Nanobody variants against the transcriptional regulator ChbR

The starting design was a 121-residue nanobody (VHH) that sat against a patch of helices and a connecting loop on ChbR, a DNA-binding transcriptional regulator from Flavobacteriaceae. All complexes described here were modeled, and the binding outcomes were predicted from them rather than measured.

Target sequence, possibly a single domain: MKQNDLSKEFGTNSNYLSKVINNYKDKNFSQYLNDLRIDFTIDKLQKDKKFRKYTIKAIAEEVGFNNPDSFSKAFYAKTNLHPSFFIKKITETENNKITEKQ

Starting nanobody: EVQLVESGGGVVQPGGSLRLSCAASGFTLSNANMSWVRQAPGKGPEWVSAIYVYLPGGYYADSVKGRFTISRDNSKNTLYLQMNSLRPEDTALYYCAKDLVGYEPEYFDISSQGTLVTVSS

Computed backbone of the complex, before any changes:
């Protein structure tokens, strides 16, 4: 007996109620996971100047998003800022920090 | 209900100073990105300054950099704009705004009355 065939049929033959519950759980888990990924992104951008030079696509892939659009949406939902704007401002802040101390 | 109430405007001579206040209610100010935006007579809105939750320090338009300072007092849930060395071109209605994105005018969600600053001899 092929266990993979049974698992696939069971996983795809959900009744309507089970499918609705699973979709809701998947959505909440995905949102939680994306929140953690954005927290990691923010922390790394603050600490690693080389990471700031990555393209948005490369950042998204590095932190676990399937594509840059999903990354940008999640980043905006958490920070209310676009990723490119955030990177621009954090880079300016590091430069201004040196100048302002003078 | 989110509310922002600006105050501290008035008439000053060139070179003078004013401190604007923006009292926030219905949300915790330290958890929001906040901006000052101004609108001069007959002109569109212009972004002036911002403070961001996840970024250190204040941010300024080139036209006000070095003269204006944005700050906040979390215990009073109030945002401030200290304006020094005022010029006639600073004459405008000044608003604070919550959660603005970028510097583009179409992203300014102005829902408050503002406070008028007039700089004239």
């Amino acid at each position: 007996m092929k266990q993979n065939d049974l698992s696939k049929e069971f996983g795809t033959n959900s009744n309507y109620l089970s499918k609705v519950i699973n979709n809701y759980k998947d959505k909440n888990f995905s949102q939680y996971l994306n929140d953690l990924r954005i927290d990691f992104t923010i922390d790394k951008l603050q600490k690693d100047k080389k990471f700031r030079k990555y393209t948005i696509k490369a950042i998204a892939e590095e932190v676990g998003f399937n594509n840059p659009d999903s990354f940008s949406k999640a980043f905006y939902a958490k920070t209310n800022l676009h990723p490119s704007f955030f990177i621009k401002k954090i880079t300016e802040t590091e430069n201004n920090k040196i100048t302002e101390k003078q | 209900e989110v509310q922002l109430v600006e105050s501290g405007g008035g008439v000053v001579q060139p070179g003078g100073s004013l401190r604007l206040s923006c009292a926030a209610s219905g949300f915790t100010l330290s958890n929001a990105n906040m901006s000052w935006v101004r609108q001069a007579p007959g002109k569109g809105p212009e972004w002036v300054s911002a403070i961001y939750v996840y970024l250190p320090g204040g941010y300024y338009a080139d036209s006000v950099k070095g003269r204006f300072t944005i700050s906040r007092d979390n215990s009073k849930n109030t945002l401030y704009l200290q304006m020094n060395s005022l010029r006639p071109e600073d004459t405008a209605l000044y608003y604070c705004a919550k959660d603005l994105v970028g510097y583009e005018p179409e992203y300014f969600d102005i829902s408050s009355q503002g406070t008028l600053v007039t700089v004239s001899s």

Numbering is sequential along each chain, not by an antibody scheme. Most contact came from the binder's CDR2 region. Y52 lay against target L81 and F85, while Y54 packed with target I42, K78, T79 and F86 and hydrogen bonded through its backbone to target Q46. Binder L55, P56 and Y59 covered the target helix from F86 to T93. Elsewhere, binder N33 hydrogen bonded to the target T79 backbone, D99 bonded to target N80, and Y103 rested on target F85.

The first variant was Y52->W/D99->N/V101->H. Binder Y52 had touched target L81 and F85, D99 had bonded to target N80, and V101 had grazed target Y76 and N80. The combination was computed to be strongly unfavorable, and no reliable binding pose emerged. Tryptophan may have been too bulky, though any of the mutations could have been responsible.

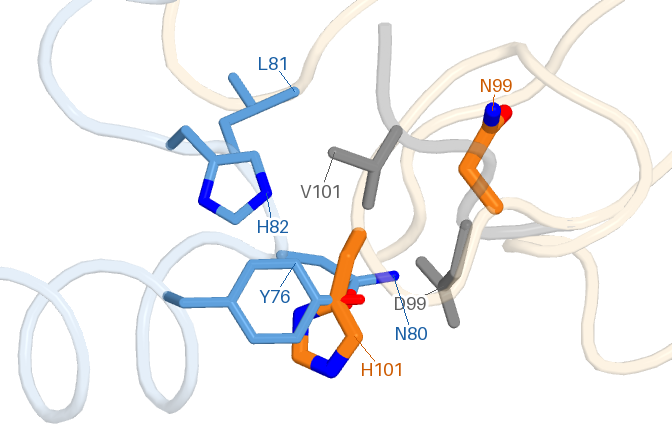
V101->H and D99->N overlaid on the parent's pose, with old side chains gray, new ones orange, and target Y76, N80, L81 and H82 blue. The close-ups each come from a single predicted structure, whose polar contacts are dashed; the text follows the consensus of the predictions, so the two can differ.

V101->P/G102->D changed two CDR3 residues, the valine skimming target Y76 and N80 and the glycine skimming target F85. It was computed to be favorable and became the parent sequence. Binder D102 packed against target F85 and formed a salt bridge with target K89, while P101 made no lasting contact. The pose shifted, and binder D99 lost a hydrogen bond to target N80. The charge pair or a stiffer loop could have explained the gain.

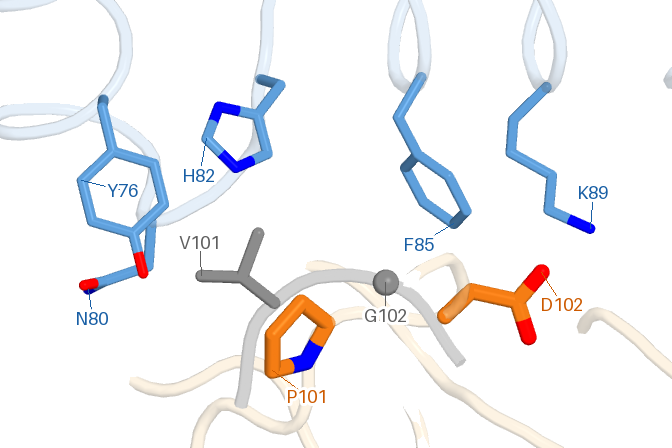
V101->P and G102->D beside target Y76, N80, H82, F85 and K89.

In G57->Q/D99->T, the glycine had lacked a steady partner and the aspartate had rested on target N80. The result was computed to be highly unfavorable. The nanobody could not be placed with confidence, perhaps because losing a flexible glycine or adding a branched threonine distorted a loop.

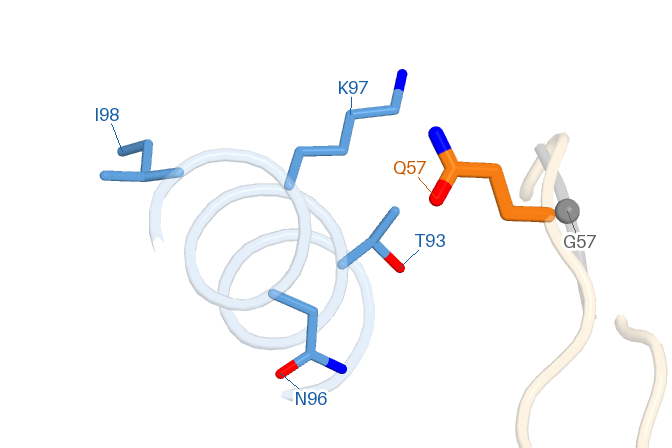
G57->Q near target T93, N96, K97 and I98.

Y54->D/L55->M/D102->M replaced the tyrosine among target I42, K78, T79 and F86, the leucine against target F86, K89 and I90, and the aspartate paired with target K89. Computed to be very unfavorable, the variant had no dependable pose. Putting a carboxylate on a largely nonpolar surface was one plausible cost.

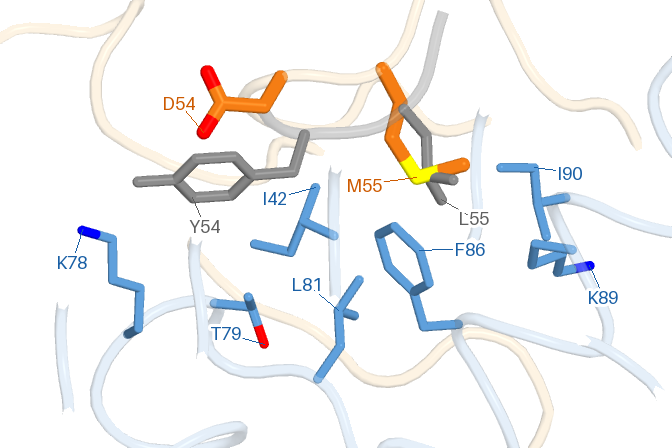
Y54->D and L55->M on the parent's pose, with target I42, K78, T79, F86, K89 and I90.

Y52->F removed only the hydroxyl from the ring contacting target L81 and F85. This was computed to be unfavorable. Phenylalanine kept both contacts, while the pose shifted and binder D99 regained a hydrogen bond to target N80. The hydroxyl apparently mattered, but the contacts did not show why.

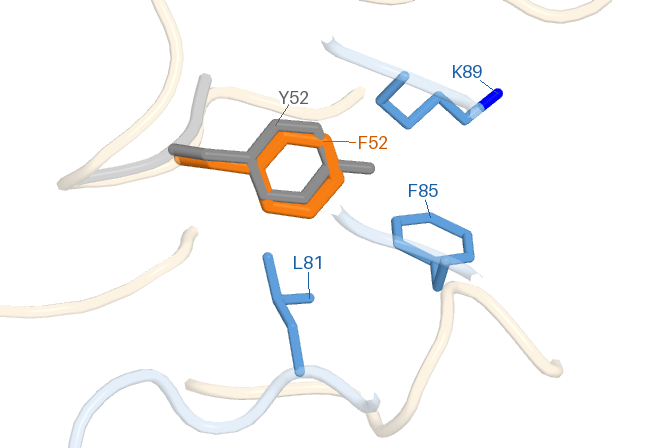
Y52->F with target L81, F85 and K89.

Y54->W/Y103->M exchanged two tyrosines, the first against target I42, K78, T79 and F86, the second against target F85. The pair was computed to be unfavorable. W54 kept the backbone bond to target Q46 and all its packing except with target K78. M103 still met target F85, but binder Y59 stopped packing against target T93. The larger ring may have fitted less well.

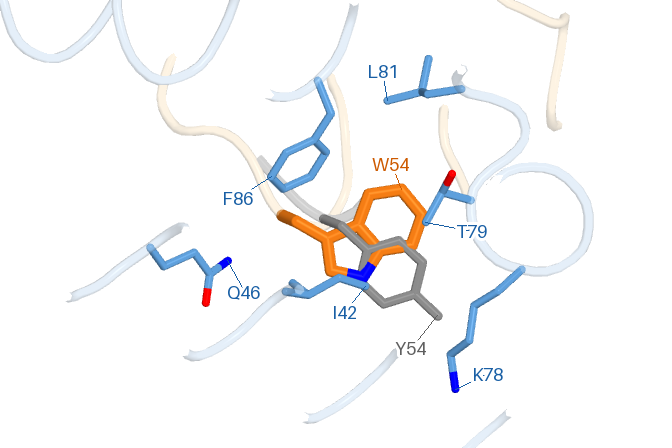
Y54->W among target I42, Q46, K78, T79, L81 and F86.

Y52->L/G58->N/D102->L altered the ring on target L81 and F85, a glycine without steady contact, and the aspartate on target F85 and K89. It was computed to be markedly unfavorable and gave no trustworthy pose. Losing both a ring and a salt bridge may have outweighed any packing the leucines offered.

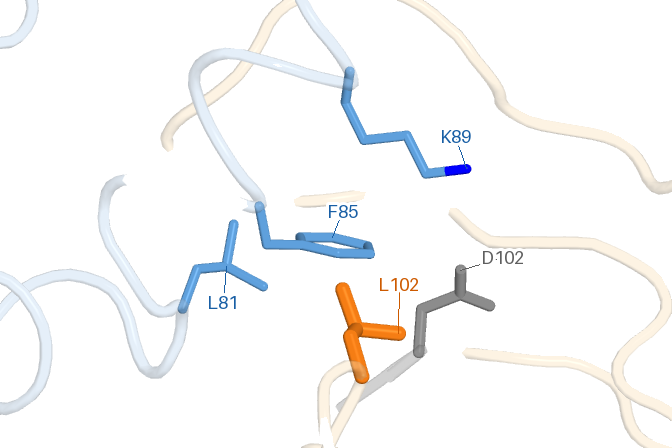
D102->L on the parent's pose, near target L81, F85 and K89.

Y52->D/Y103->I replaced both tyrosines touching target F85, the first of which also met target L81. The change was computed to be strongly unfavorable. No convincing complex formed, plausibly because aspartate brought a charge up to those hydrophobic side chains.

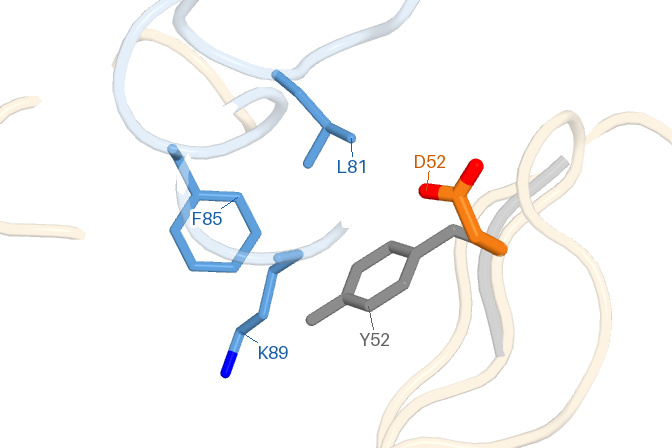
Y52->D on the parent's pose, with target L81, F85 and K89.

Before P56->I/Y59->L, the proline had brushed target T93, and the tyrosine had packed with target K89 and T93 and hydrogen bonded to the latter. The variant was computed to be unfavorable. L59 preserved the packing but had no hydroxyl for that bond. A new backbone bond from binder I56 to target T93 apparently did not compensate.

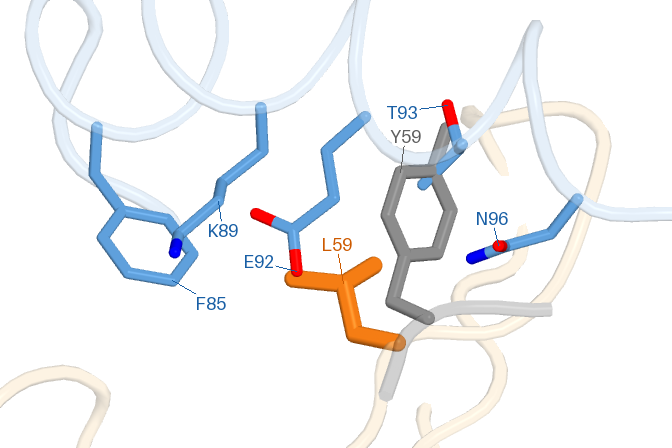
Y59->L alongside target F85, K89, E92, T93 and N96.

I51->V shortened a residue with no regular target contact. Its effect was computed to be about neutral, and it was not carried forward. Valine made no steady contact either. The pose moved, with binder D102 gaining a hydrogen bond to target H82 and Y59 losing its packing with target T93, changes that may have offset each other.

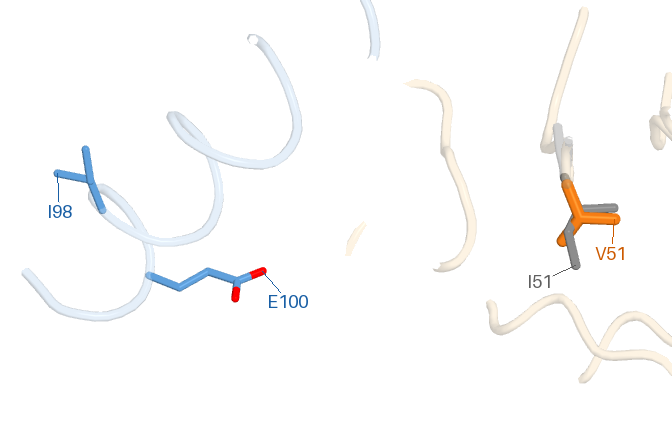
I51->V with target I98 and E100.

G58->P/D102->E/Y103->V changed a glycine without a steady partner, the aspartate on target F85 and K89, and the tyrosine on target F85. Together they were computed to be favorable, making this the new parent sequence. In a shifted pose, E102 packed and hydrogen bonded with target H82 in place of the salt bridge, and V103 still met target F85. Binder P56 settled onto target T93, while Y59 traded packing there for a bond to the target K89 backbone. P58 had no stable contact but may have steadied CDR2; no single mutation could be credited.

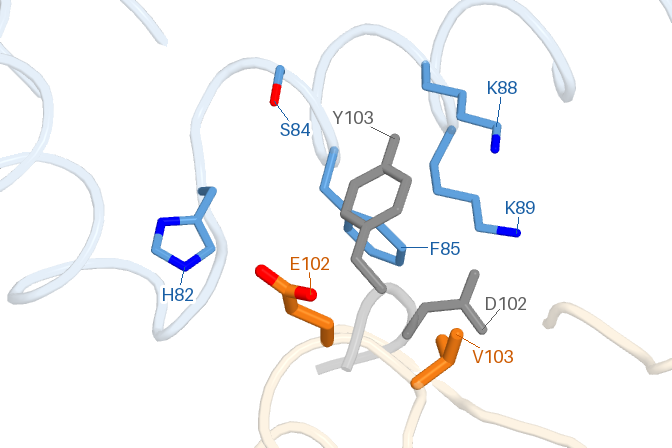
D102->E and Y103->V facing target H82, S84, F85, K88 and K89.

L55->Y/G57->R/E102->A replaced the leucine nestled among target L81, F86, K89 and I90, a glycine lacking steady contact, and the glutamate bonded to target H82. This set was computed to be highly unfavorable, leaving the pose uncertain. Tyrosine may have overfilled the leucine's space, or arginine may have disturbed the turn.

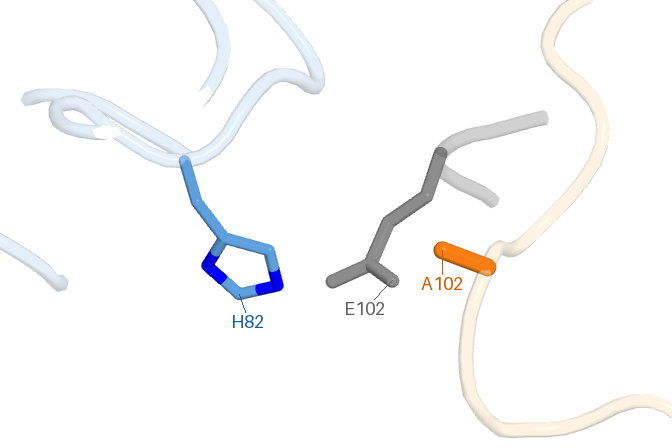
E102->A on the parent's pose, next to target H82.

In N33->G/Y52->I/E102->D, the asparagine had bonded to the target T79 backbone, the tyrosine had covered target L81 and F85, and the glutamate had engaged target H82. The outcome was computed to be very unfavorable, with no reliable placement. Since an earlier parent sequence had carried D102, the other two mutations were the likelier causes.

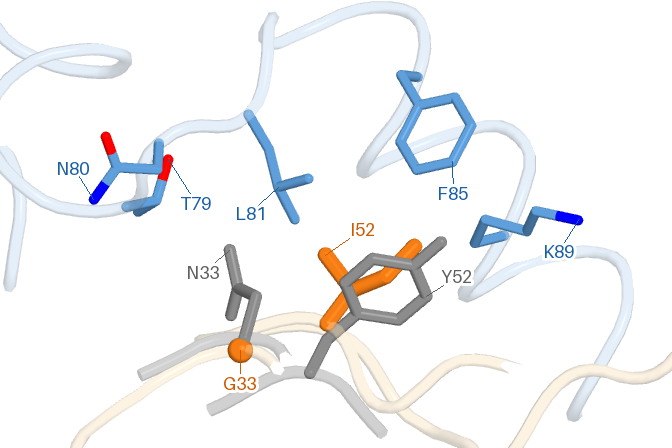
N33->G and Y52->I on the parent's pose, with target T79, N80, L81, F85 and K89.

Y54->F/G57->P/V103->I altered the tyrosine against target I42, K78, T79 and F86, a glycine with no regular partner, and the valine on target F85. It was computed to be strongly unfavorable. F54 lost target F86 but kept its other contacts, I103 lost target F85, and P57 took over target T93 from binder P56. Reduced packing against both target phenylalanines was a possible cause, as was strain from proline in the turn.

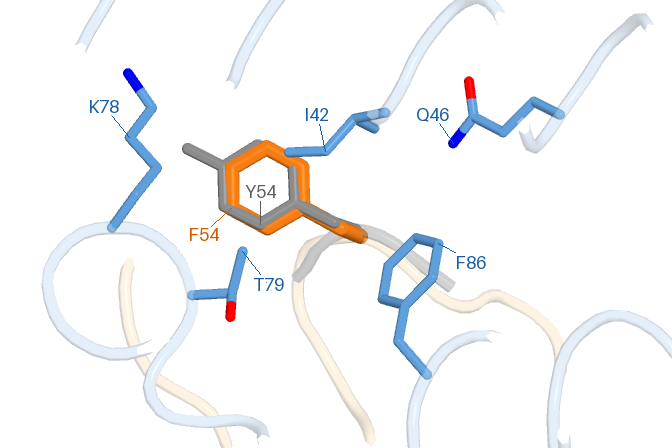
Y54->F among target I42, Q46, K78, T79 and F86.

Of the residues changed in L29->I/L100->A/V103->G, only the valine had a steady partner, target F85. The variant was computed to be roughly equivalent to the parent sequence, which was retained. None of the new residues made lasting contact, suggesting that packing from binder position 103 was dispensable, unless the other mutations compensated.

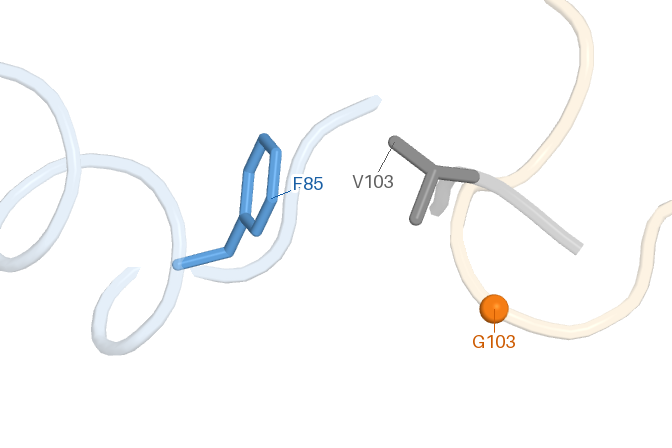
V103->G beside target F85.

Y52->Q put a flexible amide in place of the ring against target L81 and F85. On its own, this mutation was computed to be severely unfavorable. No dependable pose remained, whereas phenylalanine had preserved one in an earlier parent sequence, so the aromatic ring probably anchored the nanobody on this hydrophobic pair.

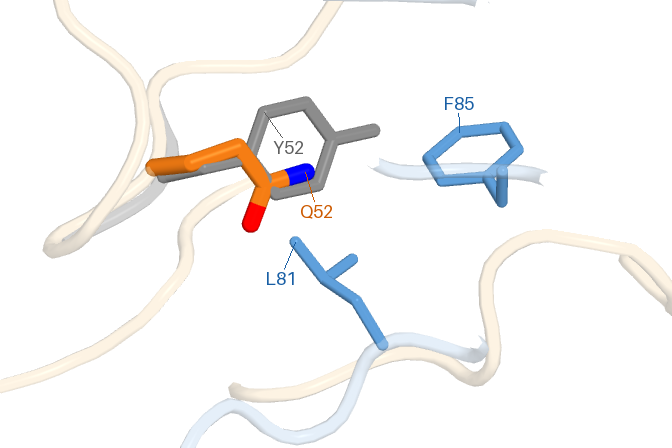
Y52->Q with target L81 and F85.

P56->L/D99->S exchanged the proline resting on target I90 and T93 and the aspartate resting on target N80. The pair was computed to be markedly unfavorable, and its placement was unresolved. Leucine may have loosened the CDR2 turn, or serine may have been too short to replace aspartate.

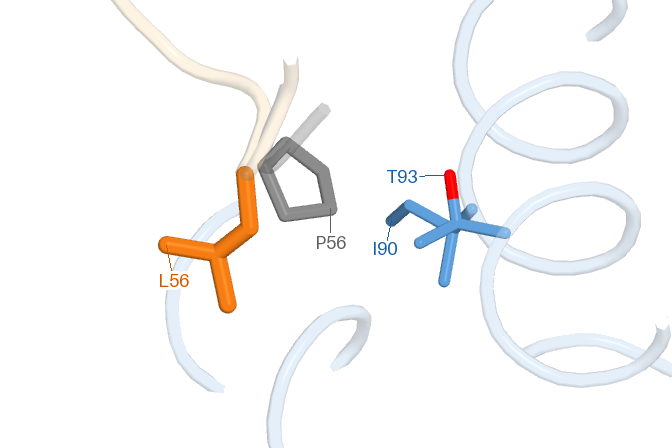
P56->L near target I90 and T93.

E102->G removed the side chain that packed and hydrogen bonded with target H82, restoring the starting residue. The mutation was computed to be favorable and was kept. G102 only grazed target F85, but binder P101 now packed against target Y76. Glycine's flexibility probably let the neighboring proline settle onto that ring, which may have been worth more than the polar bond.

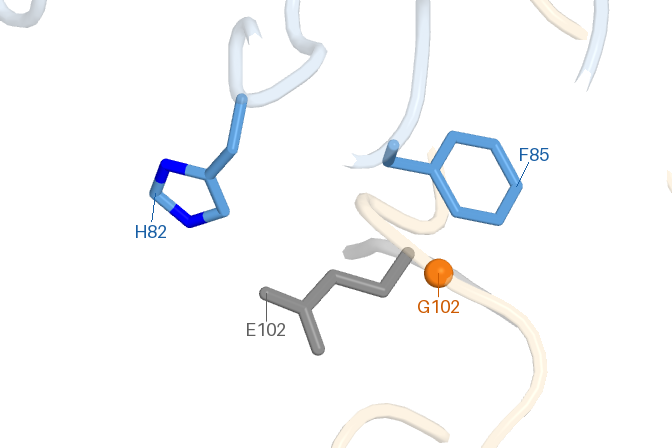
E102->G beside target H82 and F85.

That variant was the best overall, differing from the start by G58->P/V101->P/Y103->V. Its binding was computed to be far more favorable than that of the starting design, although confidence in its modeled interface was only moderate.

Final nanobody: EVQLVESGGGVVQPGGSLRLSCAASGFTLSNANMSWVRQAPGKGPEWVSAIYVYLPGPYYADSVKGRFTISRDNSKNTLYLQMNSLRPEDTALYYCAKDLPGVEPEYFDISSQGTLVTVSS

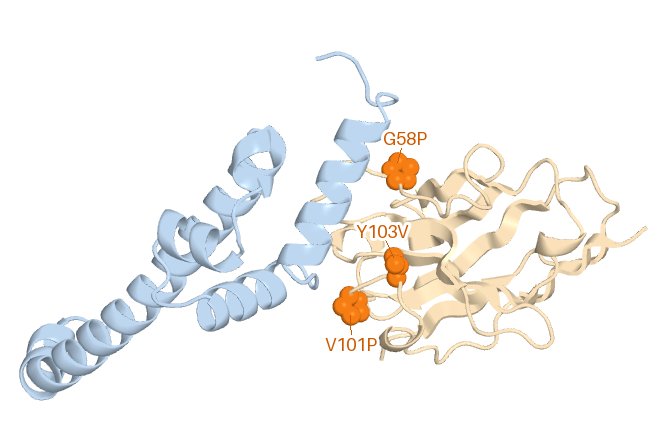
The final complex, with the target pale blue, the binder pale orange, and side chains that differ from the start as orange spheres.

The predictions favored a binder that covered the target's hydrophobic I42, L81, F85, F86 and I90 with CDR2. The clearest preference was for tyrosine at binder position 52, where phenylalanine was unfavorable and glutamine far more so. Tyrosine at 54, leucine at 55 and proline at 56 completed the packing. Around them, binder N33 and Y59 supplied hydrogen bonds to target T79, K89 and T93, and D99 lay against target N80. Support for these other positions was less direct, since each was changed only in combination.

In the binder's loops, the predictions favored prolines at 58 and 101, each introduced alongside other mutations, and glycine over glutamate at 102, while position 103 did not appear to need a large side chain. They argued against replacing the tyrosines at 52 and 54, especially with charged residues, and against combinations that gave up G57 or D99.